Fitting a nanobody to a ParE-like toxin domain

The chemical problem at this site is that charged and greasy side chains lie side by side. The surface combines strands, helices and loops, and it mixes arginine, lysine and glutamate with leucine, isoleucine and aromatic rings. Any partner has to pay for the water it strips from the polar groups while fitting closely against the rest.

Our target is a type II toxin-antitoxin system ParE-like toxin domain-containing protein from Nitrososphaerota.

Target sequence: MWQIERTRLFATSYRKLSSELQKKTDDAILTLAKSESPTDLGILKKGKFKGYLAYELGRSYRLIYKVINQQKIILLIVVGDHKSVYGKD

Starting nanobody: QVQLVESGGGLVQTGGSLRLSCAASGRTDDIASVGWFRQAPGKEREFVSSIEGILGNTFYANSVKGRFTISRDNAKNTVYLQMNSLKAEDTAVYYCAANVYDLDYYNRPISEYYWGQGTQVTVSS

Structure prediction before any mutation:
Amino acid sequence: MWQIERTRLFATSYRKLSSELQKKTDDAILTLAKSESPTDLGILKKGKFKGYLAYELGRSYRLIYKVINQQKIILLIVVGDHKSVYGKD
Amino acid sequence: QVQLVESGGGLVQTGGSLRLSCAASGRTDDIASVGWFRQAPGKEREFVSSIEGILGNTFYANSVKGRFTISRDNAKNTVYLQMNSLKAEDTAVYYCAANVYDLDYYNRPISEYYWGQGTQVTVSS
């Protein structure tokens, strides 16, 4: 099982979610943590979060994360809809 | 800033139990995980156990699995390490550590560890 860590940005963004989206996020985190290859469960990002992965939570929401293989850590970066994840467009 | 204070160490016989406490203060909402590390004389500091702040999942070094239990009381901002079936090789200074992750200007992750002062655990034969 992978160790889950989070940034301050993730903590702030997670608290803004509805309880339904928090539950979806928790389920996604558990799926990533149990995965043999969590890199394969996400889509590589460009732009602001180039080099990070996105796990889709639905049509409008995503979890941005980074896999640190050497330490077996999944670092949660931010979660939310497109506007809240990327800020200004 | 996060401040950590360990307590609960002491002298115990082989087979005995101790409960360590790690009380956190300051910017505790920023903590990503809390862990216990130990350092025996002449040895490197080693990982013992940790608990993550989101899912509450727990992690253990192989040498302590089944004997040690980490837990958290969020109302008191305190993490506990219940140590059962203690062995002489568990003798060490036990340190509590909190890990905080941030992003730099270029959105690269940076981590900071905050350490307590340590508490001595001595297991006599």
């Amino acid at each position: 099982m992978w160790q889950i860590e989070r940034t301050r940005l993730f903590a702030t963004s997670y608290r803004k979610l509805s309880s339904e989206l928090q539950k979806k996020t928790d389920d996604a985190i558990l799926t990533l943590a149990k995965s043999e290859s969590p890199t394969d469960l996400g889509i590589l990002k460009k732009g602001k979060f180039k080099g990070y992965l996105a796990y889709e939570l639905g049509r409008s929401y995503r979890l941005i994360y980074k896999v640190i293989n050497q330490q077996k850590i999944i670092l949660l970066i931010v979660v939310g809809d497109h506007k809240s994840v990327y800020g200004k467009d | 800033q996060v401040q950590l204070v360990e307590s609960g160490g002491g002298l115990v016989q082989t087979g005995g139990s101790l409960r360590l406490s790690c009380a956190a203060s300051g910017r505790t909402d920023d903590i990503a995980s809390v862990g216990w590390f130990r350092q025996a004389p002449g040895k490197e500091r080693e990982f013992v156990s940790s608990i993550e702040g989101i899912l509450g999942n727990t992690f253990y070094a192989n040498s302590v699995k089944g004997r040690f239990t980490i837990s958290r009381d969020n109302a008191k901002n305190t993490v506990y390490l219940q140590m059962n079936s203690l062995k002489a090789e568990d003798t060490a200074v036990y340190y509590c550590a909190a890990n905080v992750y941030d992003l730099d200007y270029y959105n690269r992750p940076i981590s900071e560890y905050y350490w307590g002062q340590g508490t001595q655990v001595t297991v006599s034969s």

The structures and effects I describe all come from computation, so take them as plausible predictions that no experiment has checked. Numbering runs sequentially along each chain, with no antibody scheme. Mutations are always in the binder, and each mutant is made from the current lead and compared with it.

1. We begin with Asp29Leu/Tyr101Asn. In CDR1, the backbone of Asp29 hydrogen-bonds to target Arg6. In CDR3, Tyr101 lies against target Glu5, Thr7 and Leu75 and makes a backbone hydrogen bond with target Arg8. The pair seems to diminish predicted affinity. No reliable pose emerges, so there are no new contacts to read. Asparagine probably cannot cover what the ring covers, though either mutation could be responsible.

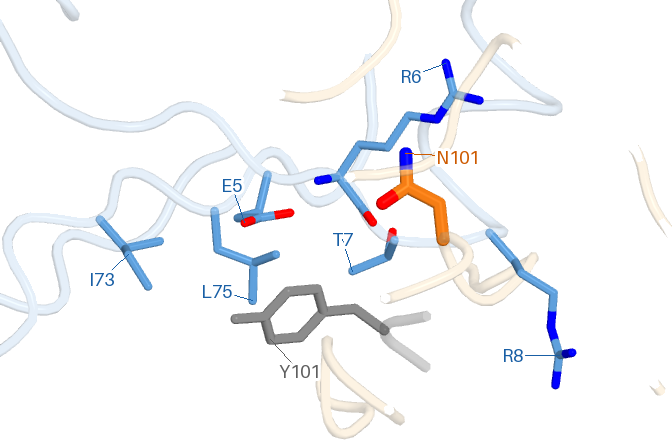
Tyr101Asn overlaid on the lead's pose near target Glu5, Thr7, Arg8 and Leu75, with the old side chain gray, the new one orange and target residues blue. These views use one predicted model apiece and draw its polar contacts as dashes; the discussion ignores those that don't recur across predictions.

2. Next is Ile31Phe/Leu103Phe. Ile31 in CDR1 bonds through its backbone to target Arg6, and Leu103 in CDR3 rests on target Ile77. The binder is now predicted to bind less readily, and its placement is uncertain. Both positions stay hydrophobic, so the trouble may be the size or shape of a ring.

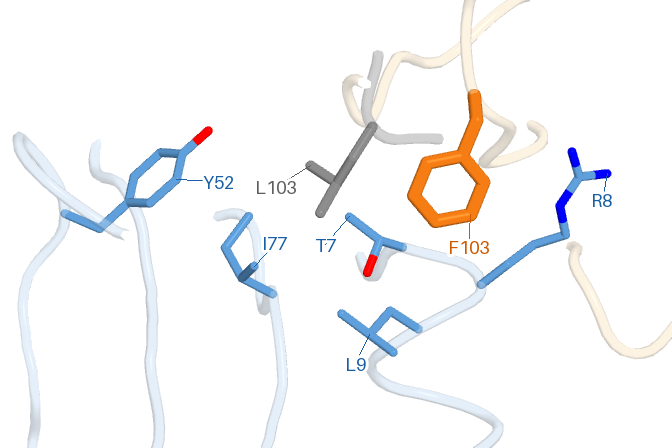
Leu103Phe overlaid on the lead's pose near target Thr7, Tyr52 and Ile77.

3. Take Phe59Gln/Tyr101Lys/Leu103Asn/Pro109Tyr. Phe59 in CDR2 touches target Trp2 and Gln3, while Tyr101 and Leu103 cover target Leu75 and Ile77. Pro109 in CDR3 meets target Tyr52, Lys66 and Leu75. What these mutations do to modelled binding is weaken it. The complex has no dependable geometry, perhaps because four packing residues change at once and three lose much of their hydrophobic surface.

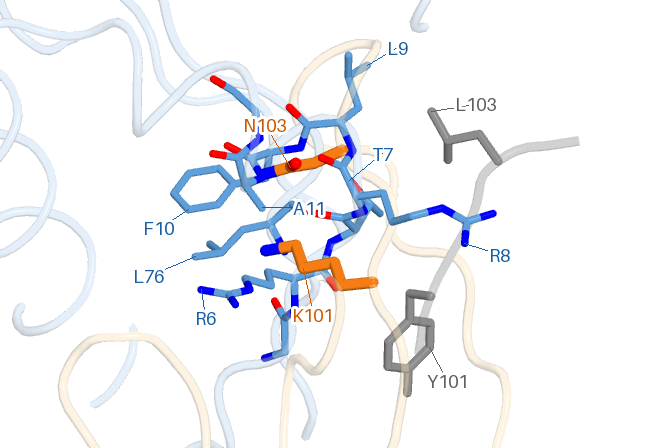
Tyr101Lys/Leu103Asn overlaid on the lead's pose near target Glu5, Thr7 and Arg8.

4. In Asp30Glu/Val100Ser/Tyr101Ala, Asp30 starts with a salt bridge to target Arg8, Val100 grazes that arginine, and Tyr101 lies across target Glu5, Thr7 and Leu75. Predicted affinity falls, and no convincing pose appears. Glutamate preserves the charge, so I suspect the missing ring, although nothing isolates it.

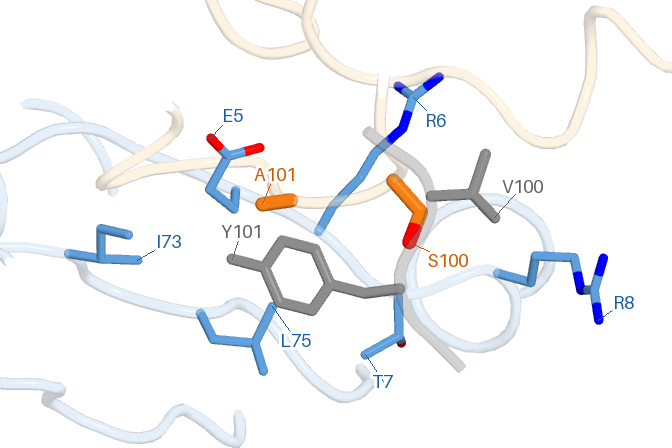
Tyr101Ala/Val100Ser overlaid on the lead's pose near target Glu5, Thr7, Arg8 and Leu75.

5. Now consider Ile31Asp/Ser33Arg/Pro109Asp. Ile31 has its backbone bond to target Arg6, Ser33 hydrogen-bonds to target Glu5, and Pro109 sits on target Tyr52, Lys66 and Leu75. We expect this binder to engage less readily. Its position is unresolved. Arginine may be too long for the serine's place, and a carboxylate against leucine would be costly to strip of water.

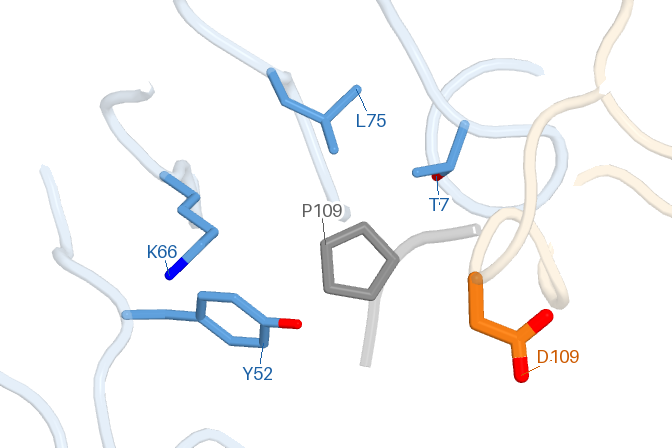
Pro109Asp overlaid on the lead's pose near target Tyr52, Lys66 and Leu75.

6. Asn57Leu/Val100Trp alters a CDR2 residue that touches target Met1 and a CDR3 residue that just brushes target Arg8. The computed effect is weaker binding. With no trustworthy pose, the contacts offer no explanation, though tryptophan may need more room than the loop has.

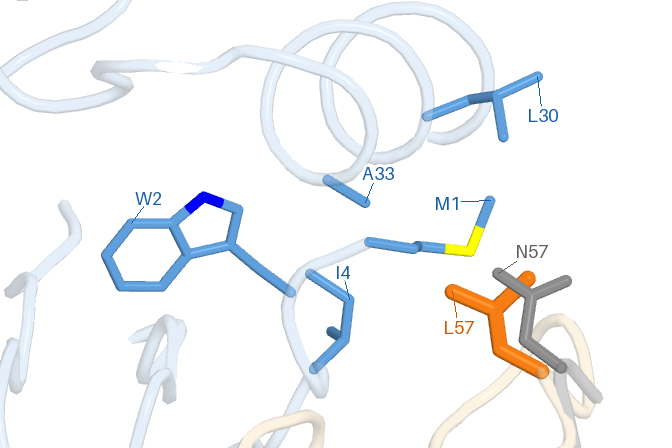
Asn57Leu overlaid on the lead's pose near target Met1, Trp2 and Ile4.

7. Here is Ala32Leu/Ser50Trp/Ile54Val/Arg108His. Ala32 lies against target Arg6, and Ile54 against target Arg6 and Phe10. Ser50 and Arg108 make glancing contact with target Gln3 and Tyr52, respectively. The set seems to lower predicted affinity, leaving no settled pose. Crowding by tryptophan or lost packing from the shorter valine could each account for that.

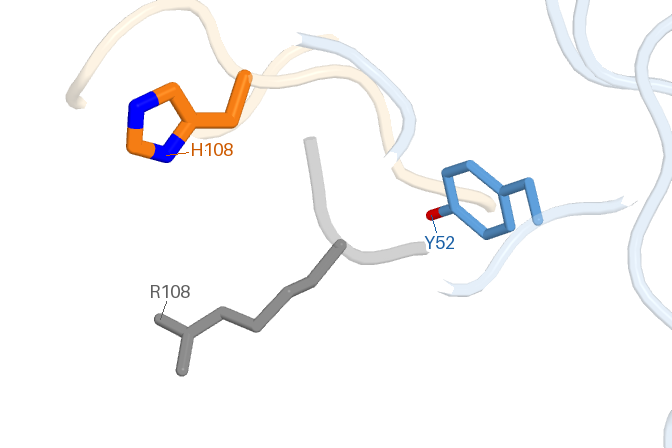
Arg108His overlaid on the lead's pose beside target Tyr52.

8. We turn to Glu52Asn/Pro109Val. Glu52 in CDR2 touches target Ile4 and hydrogen-bonds to its backbone, while Pro109 contacts target Tyr52, Lys66 and Leu75. The binder is now predicted to bind more readily, and it becomes the current lead. Asn52 only skims target Gln3 and Glu5, and Val109 rests on target Leu75. Binder Ile54 gains a backbone hydrogen bond with target Ile4, and binder Glu112 a salt bridge with target Arg8, while binder Ile31, Ala32 and Leu55 lose contacts. The loops may be settling better against the target strand, but I cannot divide the credit.

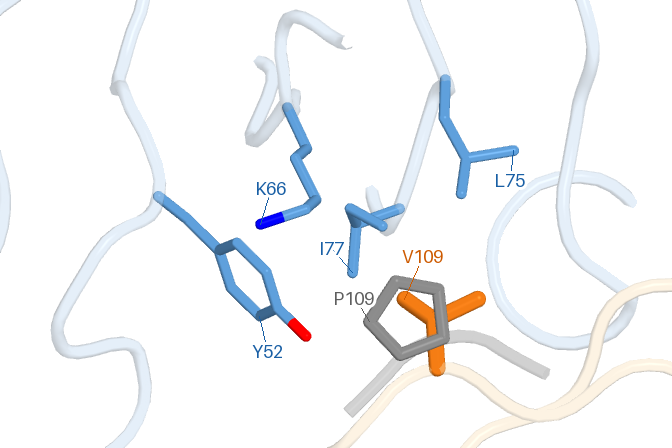
Pro109Val beside target Tyr52, Lys66, Leu75 and Ile77.

9. Asn52Phe/Asn57Thr changes two CDR2 residues, the first skimming target Gln3 and Glu5, the second lying against target Gln3. What this does to predicted binding is weaken it. Phe52 presses on target Glu5 and Thr57 hydrogen-bonds to target Gln3, but binder Ser33 loses its bond to target Glu5. The ring plausibly deprives that carboxylate of a polar partner.

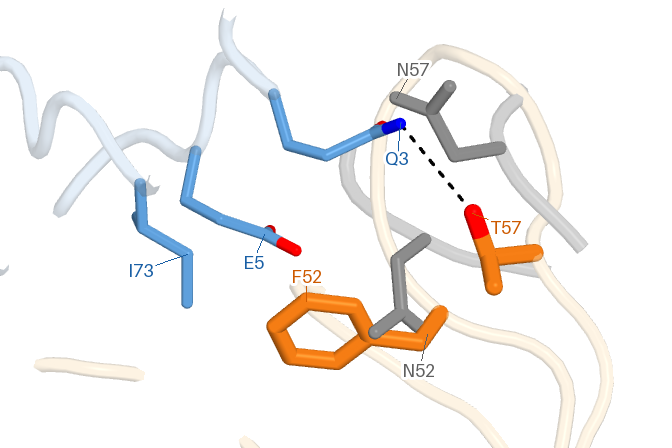
Asn52Phe/Asn57Thr beside target Gln3, Glu5 and Ile73.

10. With Tyr101Gln/Leu103Tyr we are back in CDR3. Tyr101 spans target Glu5 through Arg8 as well as Leu75, and Leu103 touches target Ile77. The pair seems to diminish predicted affinity sharply, and the pose becomes unreliable. Every mutant so far that replaces either residue has fared badly, suggesting that they anchor the loop.

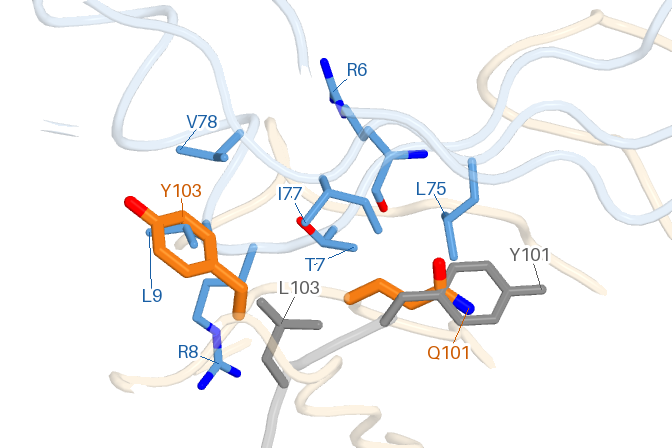
Tyr101Gln/Leu103Tyr overlaid on the lead's pose near target Thr7, Arg8, Leu75 and Ile77.

11. Consider Asp30Tyr/Asn52Tyr. Asp30 pairs with target Arg8, and Asn52 lightly touches target Gln3 and Glu5. This binder is expected to bind less readily. Both rings lie against those same residues, but target Arg8 loses its salt bridges to binder positions 30 and 112, and target Glu5 again loses binder Ser33. The added packing apparently fails to repay the polar losses.

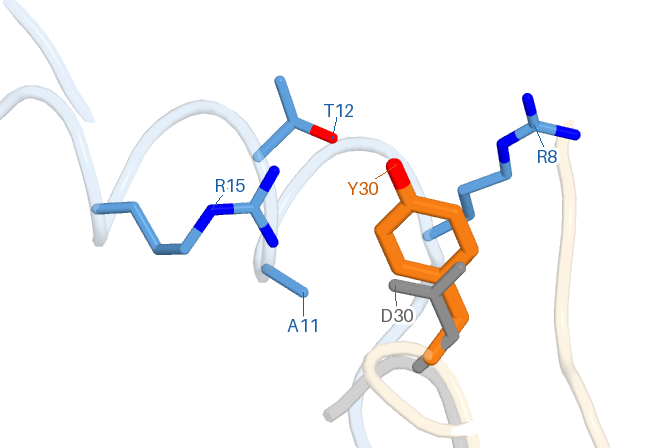
Asp30Tyr beside target Arg8, Ala11, Thr12 and Arg15.

12. Next comes Arg27Tyr/Thr28Tyr/Tyr101Glu. In CDR1, Arg27 sits near the like charges of target Arg8 and Arg15, and Thr28 grazes target Arg6. Tyr101 holds its patch around target Glu5 and Leu75. Modelled binding weakens greatly, with no credible pose. Losing the ring is again my suspect, now with an acid placed near target Glu5.

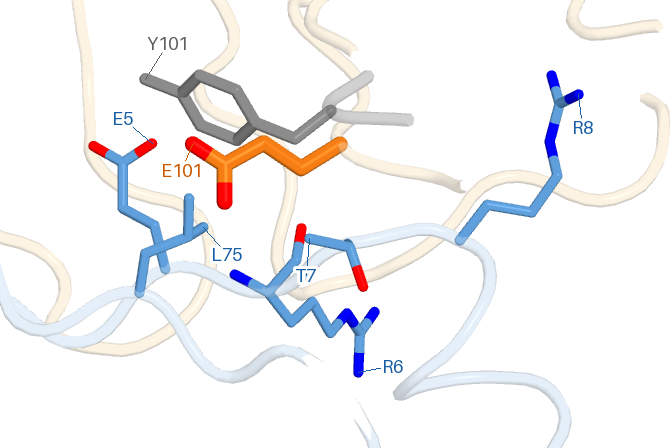
Tyr101Glu overlaid on the lead's pose near target Glu5, Thr7, Arg8 and Leu75.

13. Now take Ile31Ala/Arg108Trp/Val109Met/Glu112Tyr. Ile31 and Arg108 brush target Arg6 and Tyr52, respectively, Val109 rests on target Leu75, and Glu112 pairs with target Arg8. Predicted affinity drops steeply, and the binder cannot be placed with confidence. Three larger side chains may distort CDR3, and one of them also removes a salt bridge.

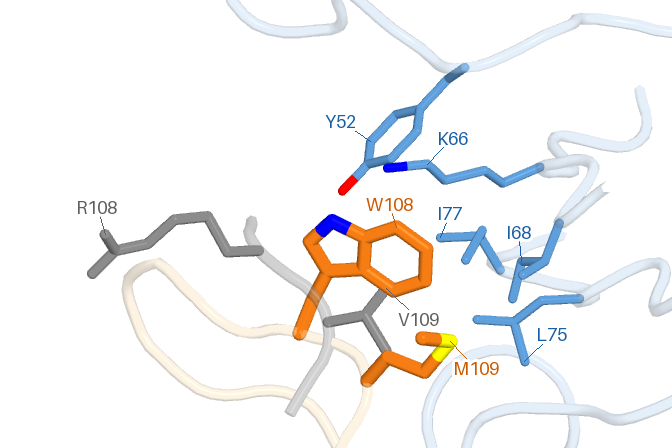
Val109Met/Arg108Trp beside target Tyr52, Lys66, Leu75 and Ile77.

14. In Ala32Leu/Tyr113Gln, Ala32 is only just within reach of target Glu5 and Arg6, and Tyr113 in CDR3 has no lasting target contact. The binder is now predicted to bind more readily, so both mutations carry forward. Neither new residue holds a steady contact. Binder Leu103 gains packing on target Thr7, while target Arg8 loses packing from binder Asp30 and its bridge to binder Glu112. These contacts do not explain the gain, which may come from loop shape.

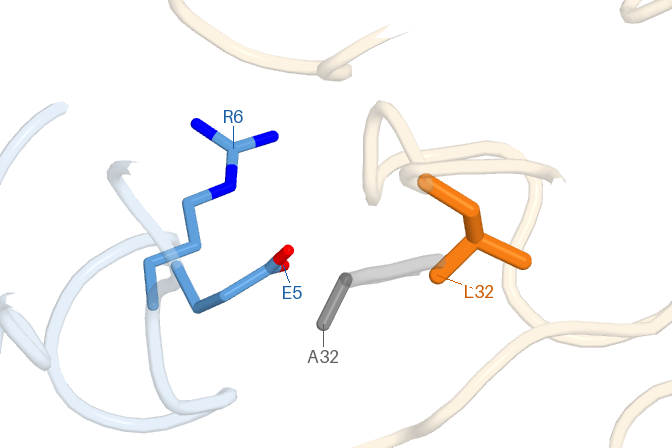
Ala32Leu near target Glu5 and Arg6.

15. We come to Ile31Asp/Asn52Asp/Asn57Thr. In the current lead, Ile31 grazes target Arg6, Asn52 hydrogen-bonds to the backbone of target Ile4, and Asn57 has no persistent contact. What this trio does to computed binding is strengthen it, giving us a new lead. Asp31 still only grazes target Arg6, Asp52 lies against target Ile4, and Thr57 meets target Met1. Binder Ser33 gains a bond to the backbone of target Ile4, and binder Ile54 and Leu55 reach target Ile29. CDR2 probably seats more closely. Notice that Ile31Asp and Asn57Thr both appeared in losing mutants, so context matters.

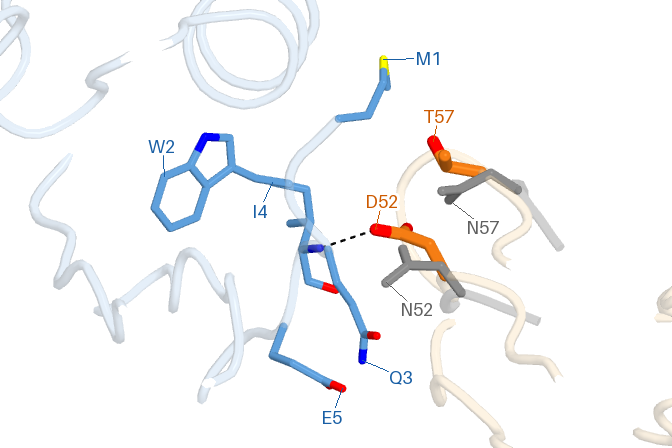
Asn52Asp/Asn57Thr beside target Met1, Gln3, Ile4 and Glu5.

16. Look at Arg27Tyr/Asn99Arg/Tyr106Ser. Arg27 is near the positive charge of target Arg8. In CDR3, Asn99 skims target Glu5, and Tyr106 makes no steady contact. The set seems to leave predicted affinity about intact, and the lead stays. Tyr27 hydrogen-bonds to target Arg6, while Arg99 and Ser106 add no firm contact. Binder Asp29 gains a salt bridge to target Arg15 and binder Asn107 a bond to the backbone of target Lys48, but Ser33 loses its bond to target Ile4. Gains and losses may cancel.

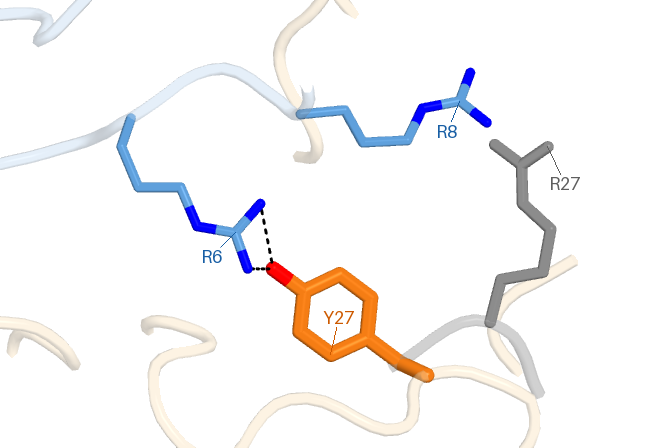
Arg27Tyr beside target Arg6 and Arg8.

17. Now consider Arg27Tyr/Val100Leu/Tyr105Pro/Tyr106Ser. Arg27 still faces target Arg8, and the three CDR3 residues have no steady hold on the target. This binder is predicted to bind more readily and takes the lead. Tyr27 again bonds to target Arg6, binder Ser33 again lets go of target Ile4, and the new CDR3 residues stay out of regular contact. Relieving repulsion may help, but the previous mutant did that without a net gain. Perhaps Leu100 or Pro105 steadies the loop, or Arg99 was a burden.

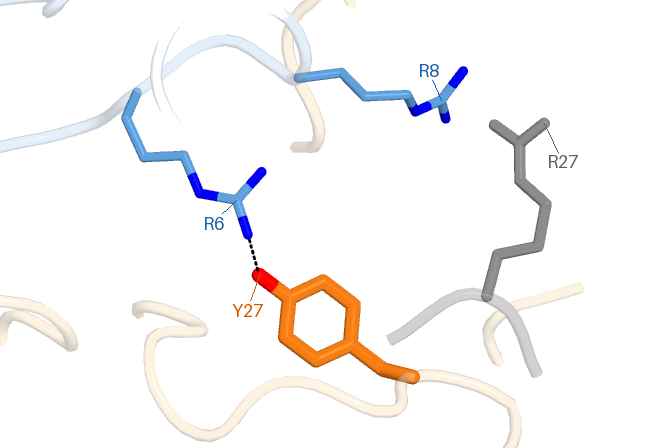
Arg27Tyr near target Arg6 and Arg8.

That mutant is the best overall, with a confidently modelled interface and far better predicted binding than the start. It carries Arg27Tyr/Ile31Asp/Ala32Leu/Glu52Asp/Asn57Thr/Val100Leu/Tyr105Pro/Tyr106Ser/Pro109Val/Tyr113Gln.

Final sequence: QVQLVESGGGLVQTGGSLRLSCAASGYTDDDLSVGWFRQAPGKEREFVSSIDGILGTTFYANSVKGRFTISRDNAKNTVYLQMNSLKAEDTAVYYCAANLYDLDPSNRVISEQYWGQGTQVTVSS

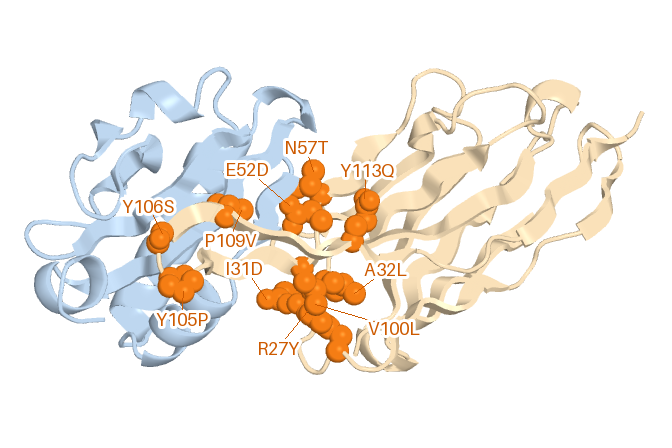
The whole final complex, with the target pale blue, the binder pale orange and side chains that differ from the start as orange spheres.

So what does this target want? Since the mutations all came in groups, the answer is an inference. The predictions favor a hydrophobic core in CDR3, with binder Tyr101 across target Glu5, Thr7 and Leu75, Leu103 on target Thr7 and Ile77, and a compact Val109 on target Tyr52 and Leu75. In CDR2, they favor aliphatic Ile54 and Leu55 over the patch of target Ile4, Ile29 and Leu30, with Thr57 and Phe59 against target Met1.

Around that packing, they favor matched polar partners. Binder Asp29, Asp31 and Tyr27 meet target Arg6, and binder Asp102 pairs with target Arg8. Small polar residues line the target's first strand: binder Ser33 at Glu5, binder Ser50 at Gln3, and binder Asp52 at the Ile4 backbone. The predictions argue against replacing binder Tyr101 or Leu103, putting rings at binder position 52, and trading salt bridges for bulk.